# Mutating a minibinder against a Maritalea host-attachment protein

The target was the protein required for attachment to host cells, from Maritalea.

Target sequence: MKPIITWLLVANGTEAKVYENTGPNKGLTPLSDHEHAREALKTGDIVANDRGRTFPSAGEGRSAMEQQTDPDDVEHQKFSREVAEHMNKAAQEKKFDRLIIAAPPQSLGEMRKHFNKHLEEKLHDDVPKDLTNIATADLPSYFKNMVVF

Starting binder sequence: PKYLRVRIYYDDGDYDVKDVPLREDGEVSKIEYNGLSITVSRVEEEERDYYRVRVRDLNKGDRLLSLSDIYIDSDREVYVYNFDGKLVASMSVQ

The predicted pose of the binder on its target:
């Protein structure tokens, strides 16, 4: 009997971690070559230091000048897209048989916009939770009714 | 007979309940309600049997919002969020 390869993607707007399971009770192994991280907004936190300096060249339209999209949201959306594209490639290359995704709803929704059919065919389940801070040994308990790791 | 109980949420937190019959013959049961398409079918696999539930957004080109594989004896509650991260449905096997 050949093993069923299951990948677990755990992500939020700034980091993504991938784990592999090769069969029942085999646990999870981190795949460090598929780990992705995007540093939180690092704009020199001009903000914290000089914040009043988002230049008011447009000071009078202040409320009208509020951005429709927070720069941090733009970076999180780009990150989620990049993660989805990497997973699409891995699915097309047949690196896994089943995929489970755990991510907060906003990241999950953003990634889903970019999934191709190869990935969708392998998507086994998703969990709308940020589990990026959970230790590898503790992760299986969050999936007890889906997959035996 | 078993059912997939689906709660379909509105913006104010109220919801409607739709019970979808669970078929054991591998055929798909489907409902379309409030812009969502929900399908469920039984899948027999070597390791386990489960109900495969797919939720698609009918107003967004039928794109997949959720895919959940629920063990046939599970009491799991599945929550479905739209592409903006807003809760639109929840489901469980009854």
């Amino acid at each position: 009997m050949k093993p069923i390869i299951t990948w677990l993607l755990v992500a939020n707007g700034t980091e993504a971690k991938v784990y592999e399971n090769t069969g029942p009770n085999k646990g999870l192994t981190p795949l460090s070559d598929h780990e992705h991280a995007r540093e939180a907004l690092k704009t020199g936190d001009i903000v914290a230091n000089d914040r009043g300096r988002t230049f008011p060249s447009a000071g009078e339209g202040r409320s009208a000048m509020e951005q429709q999209t927070d720069p941090d949201d733009v970076e999180h959306q780009k990150f989620s897209r990049e993660v989805a594209e990497h997973m699409n490639k891995a699915a097309q290359e047949k690196k896994f048989d089943r995929l489970i995704i755990a991510a907060p709803p906003q990241s999950l929704g953003e990634m889903r916009k970019h999934f191709n059919k190869h990935l969708e065919e392998k998507l086994h389940d998703d969990v709308p939770k940020d589990l990026t801070n959970i230790a590898t040994a503790d992760l299986p308990s969050y999936f007890k009714n889906m997959v035996v790791f | 007979p078993k059912y997939l109980r689906v709660r379909i949420y509105y913006d104010d937190g109220d919801y409607d309940v739709k019970d979808v019959p669970l078929r054991e013959d591998g055929e798909v049961s489907k409902i379309e309600y409030n812009g969502l398409s929900i399908t469920v079918s039984r899948v027999e696999e070597e390791e386990r049997d489960y109900y495969r539930v797919r939720v698609r957004d009918l107003n967004k080109g039928d794109r997949l919002l959720s895919l959940s594989d629920i063990y046939i004896d599970s009491d799991r509650e599945v929550y479905v969020y739209n592409f903006d991260g807003k809760l639109v449905a929840s489901m469980s096997v009854q």

All structures and binding outcomes here were predicted from models of the complex, not measured.

## Design 1: L65I

L65I was predicted to be neutral, so the starting sequence remained the working design. Leu65, on the binder's sixth strand, had hydrogen-bonded to target Arg112 through its backbone. Such a bond needs no particular side chain, which may explain the tolerance, but the mutant could not be placed reliably enough to tell whether the bond survived.

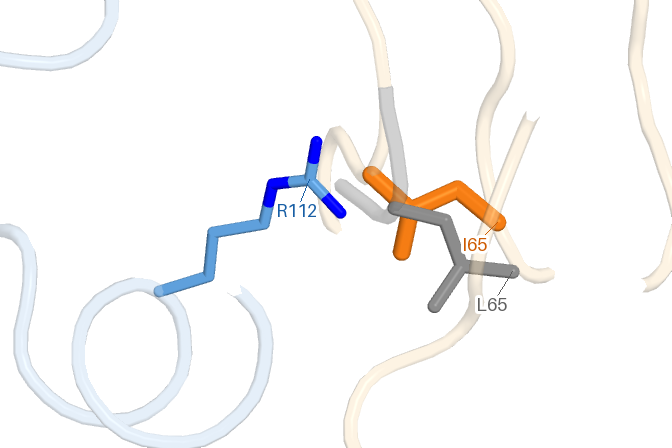
L65I beside target Arg112, with the old side chain in gray, the new one in orange and the target in blue. These views use one predicted model apiece and draw its polar contacts as dashes; only those that persist from model to model count as bonds in the text.

## Design 2: Y50Q+D75Q+D84P

With Y50Q+D75Q+D84P, predicted affinity fell, and the mutations were dropped. Binder Tyr50, on the fifth strand, had made no consistent contact, while the binder's loop residues Asp75 and Asp84 had only grazed target Asn145 and Gln106, respectively. Proline restricts the backbone and might have strained its loop, but the mutant's placement was uncertain and no single change could be blamed.

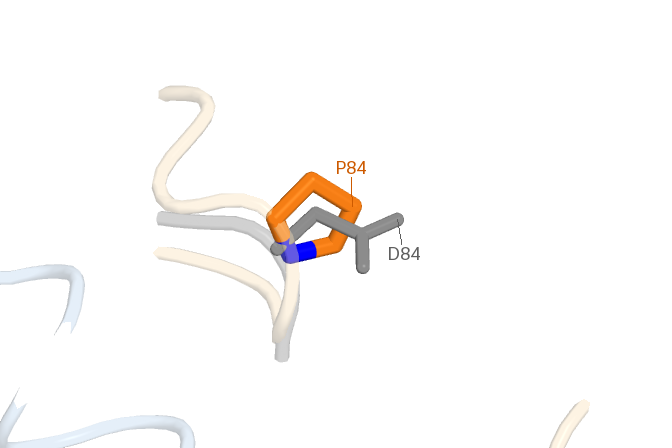
D84P laid onto the earlier design's pose, with no target residue near enough to draw.

## Design 3: K60R

K60R strengthened the modelled interaction and entered the working design. Lys60, in a binder loop, had lacked a steady partner, whereas arginine just reached target Lys113. Elsewhere, binder Asp69 lost its backbone-to-backbone hydrogen bond with target His124. A marginal contact between like charges and a lost bond did not explain the gain.

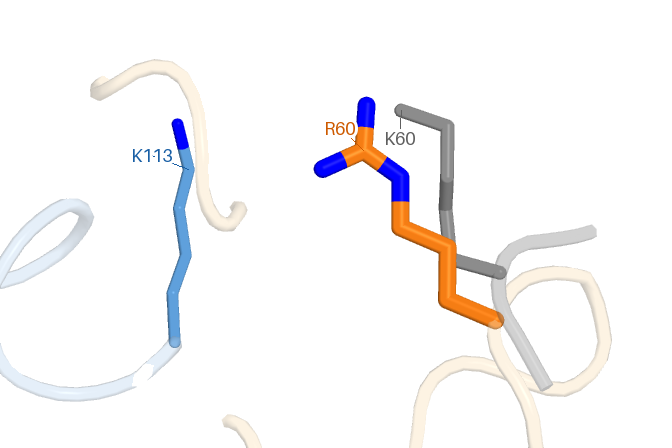
K60R with target Lys113.

## Design 4: D12G+E46R+D69S

D12G+E46R+D69S was computed to be favorable, and all three mutations were carried forward. Binder loop position 12 had no stable contact before or after. In another loop, Glu46 had also been unengaged, but Arg46 lay against target Met1 and Ile4 and hydrogen-bonded to the backbone of target Lys2.

On the sixth strand, Ser69 kept the aspartate's contacts with target His124 and Asp125 and added hydrogen bonding to the His124 backbone, restoring the main-chain pairing. A small, neutral side chain may fit better than a carboxylate beside the acidic Asp125. Binder Tyr50 also settled against His124, while binder Arg63 lost a salt bridge to target Glu120. Since the mutations came together, none could be credited alone.

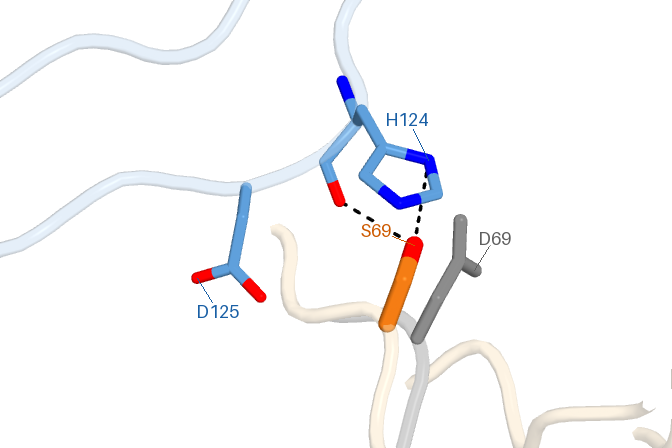
D69S with target His124 and Asp125.

## Design 5: S66M

By the model, S66M made the binder less likely to bind, and it was not kept. At this sixth-strand position, serine and methionine alike only brushed target Arg112 and Asp126. Hydrogen bonds appeared from binder Ser68 to target Asp125 and from binder Tyr71 to the backbone of target Met146. The larger side chain gained no packing of its own, but the contacts left the decline unexplained.

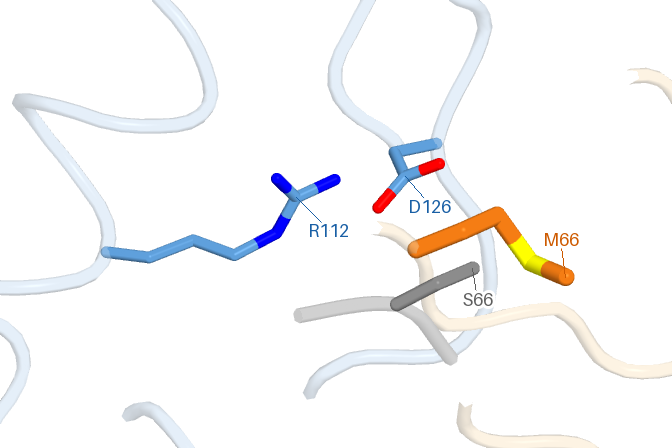
S66M with target Arg112 and Asp126.

## Design 6: L67T

Predicted affinity rose sharply with L67T, which joined the working design. Leu67, on the binder's sixth strand, had rested against target Leu123 and His124 and paired its backbone with that of target Asp126. Threonine preserved the packing but lost the backbone bond. Its branched side chain generally suits strands, and its hydroxyl may suit these partly polar surroundings, although the contacts alone did not account for so large a gain.

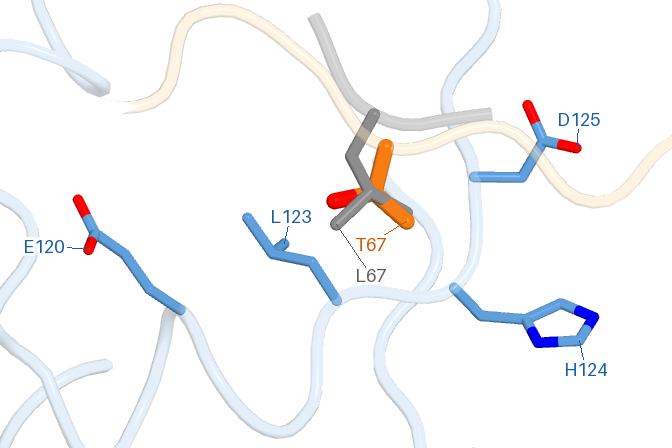
L67T among target Glu120, Leu123, His124 and Asp125.

## Design 7: R63L

R63L was predicted to be strongly deleterious, so arginine stayed. From the sixth strand, binder Arg63 had hydrogen-bonded to the backbone of target helix residues Arg112 and Lys113 and leaned on Lys113. The mutant had no dependable modelled position on the target. Leucine's side chain cannot donate hydrogen bonds, so the mutation plausibly removed an anchor to the helix.

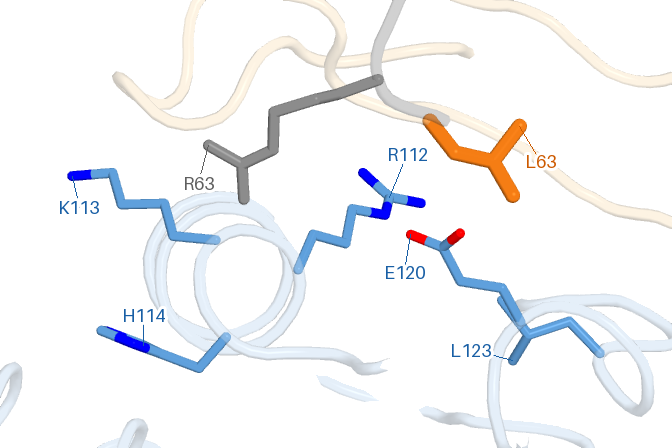
R63L laid onto the earlier design's pose, near target Arg112, Lys113, His114, Glu120 and Leu123.

## Design 8: E47D+Y81M+N82D

The modelled interaction became much weaker with E47D+Y81M+N82D, leaving the working design unchanged. Shortening binder loop residue Glu47 reduced its packing against target Pro24 to a glancing contact. On the seventh strand, Met81 retained tyrosine's contacts with target Pro105, Pro128 and Arg112. Binder loop residue 82 still skimmed target Gly109, and now Arg112 too.

Binder Arg63 lost its bond to the Arg112 backbone, although binder Thr67 and Tyr71 gained bonds to the target backbone. The looser Pro24 contact, the missing aromatic ring or the disturbed Arg63 could each have contributed.

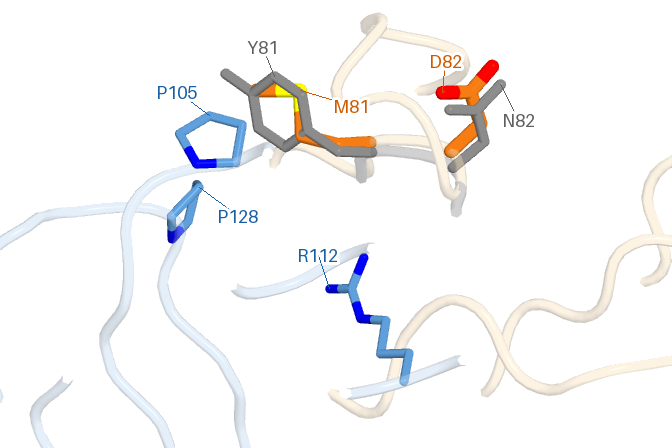
Y81M+N82D with target Pro105, Arg112 and Pro128.

## Design 9: Y50N

Y50N lowered predicted affinity steeply and was discarded. Binder Tyr50 had lain against target His124, whereas asparagine made no lasting contact. Binder Arg52 engaged His124 instead, but Ser69 lost its main-chain pairing with that residue, and the binder's Arg46 and Glu47 lost their packing against target Met1 and Pro24. The aromatic ring probably both covered the histidine and helped hold the surrounding interface in place.

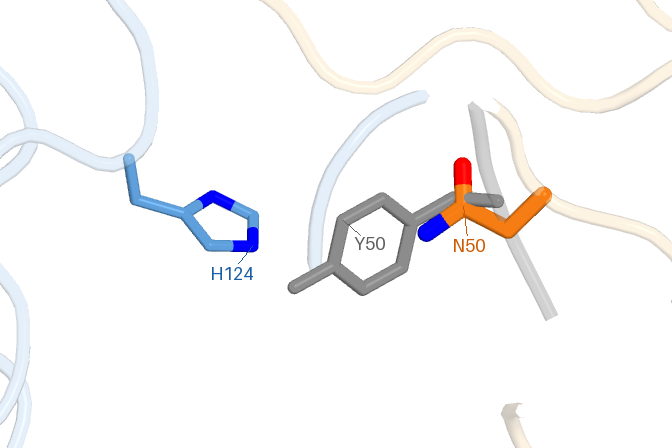
Y50N with target His124.

## Design 10: L64K+S69H+F83Y

L64K+S69H+F83Y was computed to be unfavorable and was not adopted. On the binder's sixth strand, Lys64 kept only a trace of leucine's contact with target Glu120. His69 still met target His124 and Asp125 but lost part of serine's hydrogen bonding, including the main-chain pairing, and binder Thr67 no longer rested on target Leu123 and His124. In a binder loop, Tyr83 sat against target Arg112 and Lys113 as phenylalanine had. Histidine's bulk may have pushed the strand away, though its effect was not isolated.

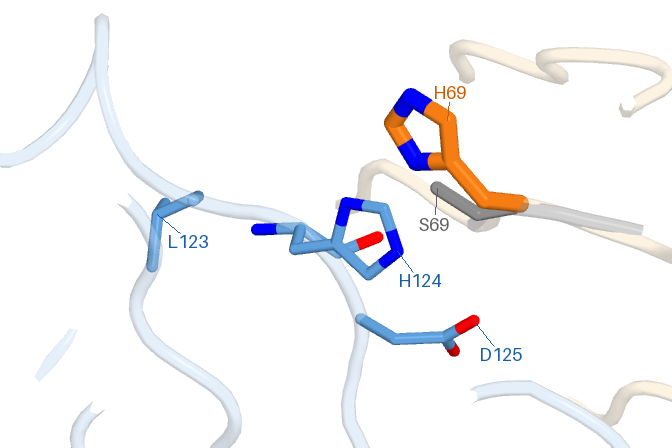
S69H with target Leu123, His124 and Asp125.

## Design 11: R46I+Y50L+D84Q

The model made R46I+Y50L+D84Q far less likely to bind, and the working design stood. Binder Ile46 lost arginine's contact with target Met1, Leu50 hardly reached target His124, and Gln84 gave up faint contacts with target Gln106 and Lys113. Packing between binder Glu47 and target Pro24 also went, as did binder Tyr71's hydrogen bond to the backbone of target Val147. This fitted a need for the ring at position 50, but the other mutations may have shared responsibility.

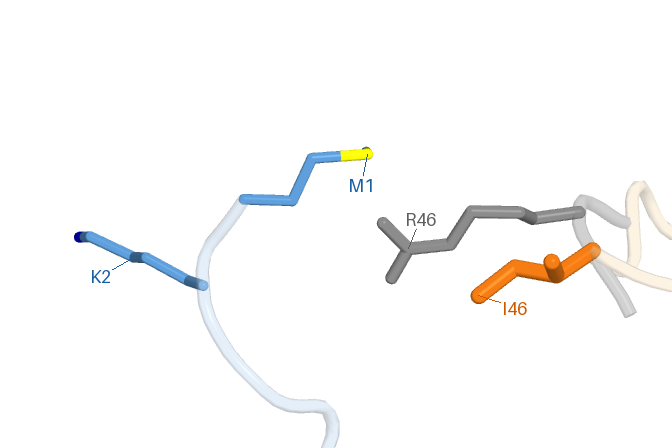
R46I with target Met1 and Lys2.

## Design 12: R76L

R76L greatly weakened the modelled interaction and was rejected. Arg76, in a binder loop, had formed a salt bridge with target Asp125 while lying along target Asn145 and Met146. Leucine kept only the Asn145 contact. Target His124 also lost its packing with binder Tyr50 and its main-chain pairing with binder Ser69. New bonds from binder Ser66 and Thr67 to target Asp126 did not compensate, suggesting that arginine's charge and reach mattered.

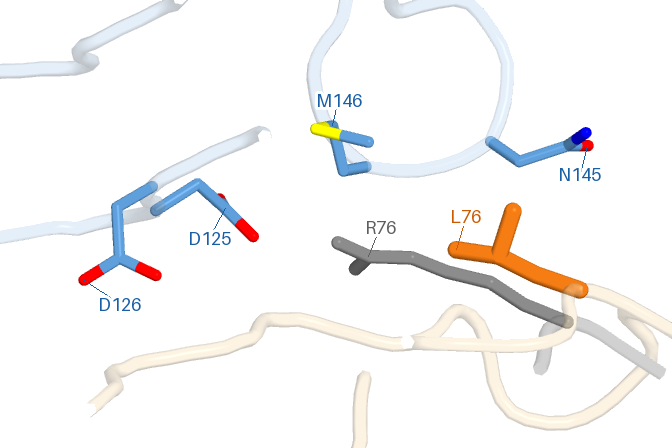
R76L with target Asp125, Asp126, Asn145 and Met146.

## Design 13: R63Q+S66A+Y81F

For R63Q+S66A+Y81F, predicted affinity fell a long way, and none of the mutations was retained. Binder Gln63 made only light contact with target Arg112 and Lys113, without arginine's hydrogen bonds. Binder Ala66 remained as peripheral as serine. Phe81 still covered target Pro105 and Pro128 but lost the bond from its own backbone to Arg112, while binder Thr67 gained backbone bonding to target Asp126. Given the R63L result, losing Arg63 was a likely contributor, though not a demonstrated cause here.

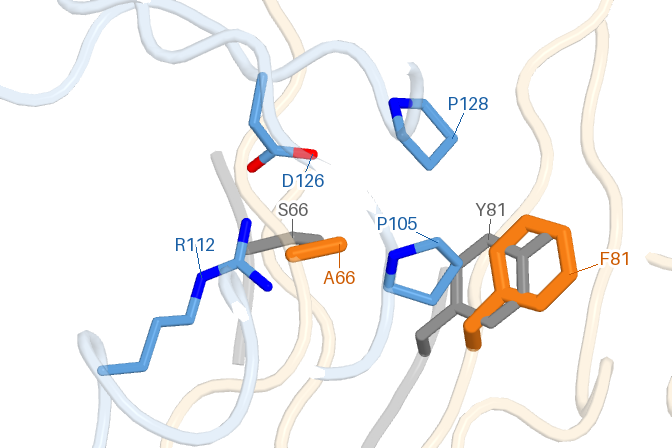
S66A+Y81F with target Pro105, Arg112, Asp126 and Pro128.

## Design 14: L64Y

L64Y was predicted to be deleterious, so leucine remained. Both side chains lay against target helix residue Glu120, and the contacts offered no clear reason for the decline. Leucine may simply have fitted the glutamate's aliphatic portion better than a broad ring or the lysine tried earlier.

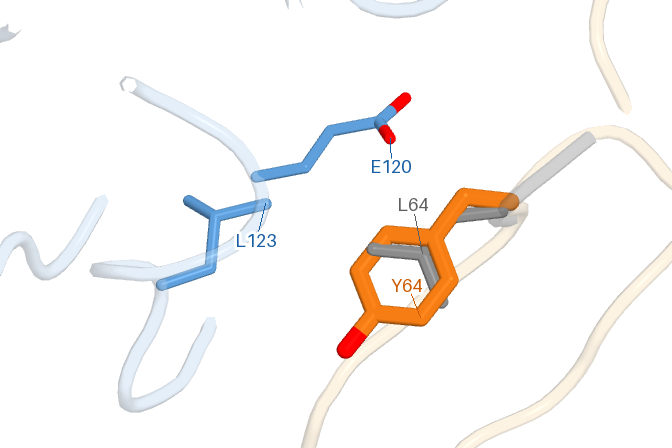
L64Y with target Glu120 and Leu123.

## Design 15: R76P

R76P was computed to be highly unfavorable and was set aside. Proline lost both the salt bridge to target Asp125 and the packing against target Asn145 and Met146, and binder Tyr71 lost its bond to target Val147. New contacts from binder Glu47, Arg54 and Thr67 to target Ile4, Glu120 and Asp126, respectively, did not offset this. As with leucine, the likely problem was the absence of a long, positive side chain.

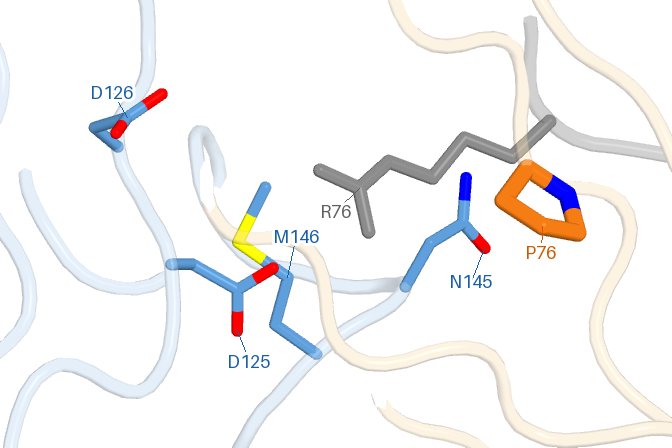
R76P with target Asp125, Asp126, Asn145 and Met146.

## The final design: D12G+E46R+K60R+L67T+D69S

Design 6 was the best overall. By the model, it was far more likely to bind than the starting sequence, and its interface was predicted with confidence.

Final binder sequence: PKYLRVRIYYDGGDYDVKDVPLREDGEVSKIEYNGLSITVSRVEERERDYYRVRVRDLNRGDRLLSTSSIYIDSDREVYVYNFDGKLVASMSVQ

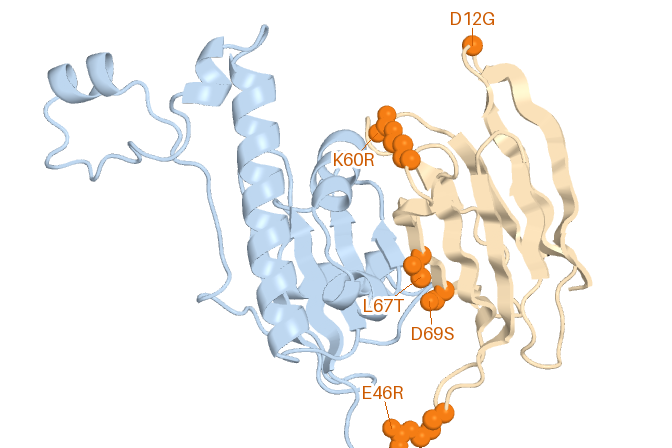
The final complex, with the target in pale blue, the binder in pale orange and the side chains that differ from the start as orange spheres.

## What the predictions favored

The modelled interface centered on the binder's sixth strand, running alongside target Leu123, His124 and Asp125. There the predictions favored small hydroxyl-bearing side chains: threonine at binder position 67 and, less certainly because it was never tested alone, serine at 69. They also favored aromatic Tyr50 against target His124 and Leu64 against target Glu120.

Long, positive side chains appeared to anchor the binder, with Arg63 bonding to the target helix backbone at Arg112 and Lys113, and Arg76 pairing with target Asp125. Arginine was also preferred at binder position 60, for unclear reasons, and was part of a favorable combination at 46. The binder's Tyr71, Tyr81 and Phe83 supplied aromatic packing around target Met146, Pro105 and Arg112, respectively, though none was tested individually.

The predictions argued against replacing binder Arg63 or Arg76 with shorter, uncharged residues, removing the ring at 50, or introducing methionine at 66 or tyrosine at 64. They also gave no reason to pursue backbone bonding to target Asp126 for its own sake, since it appeared in several designs with much lower predicted affinity.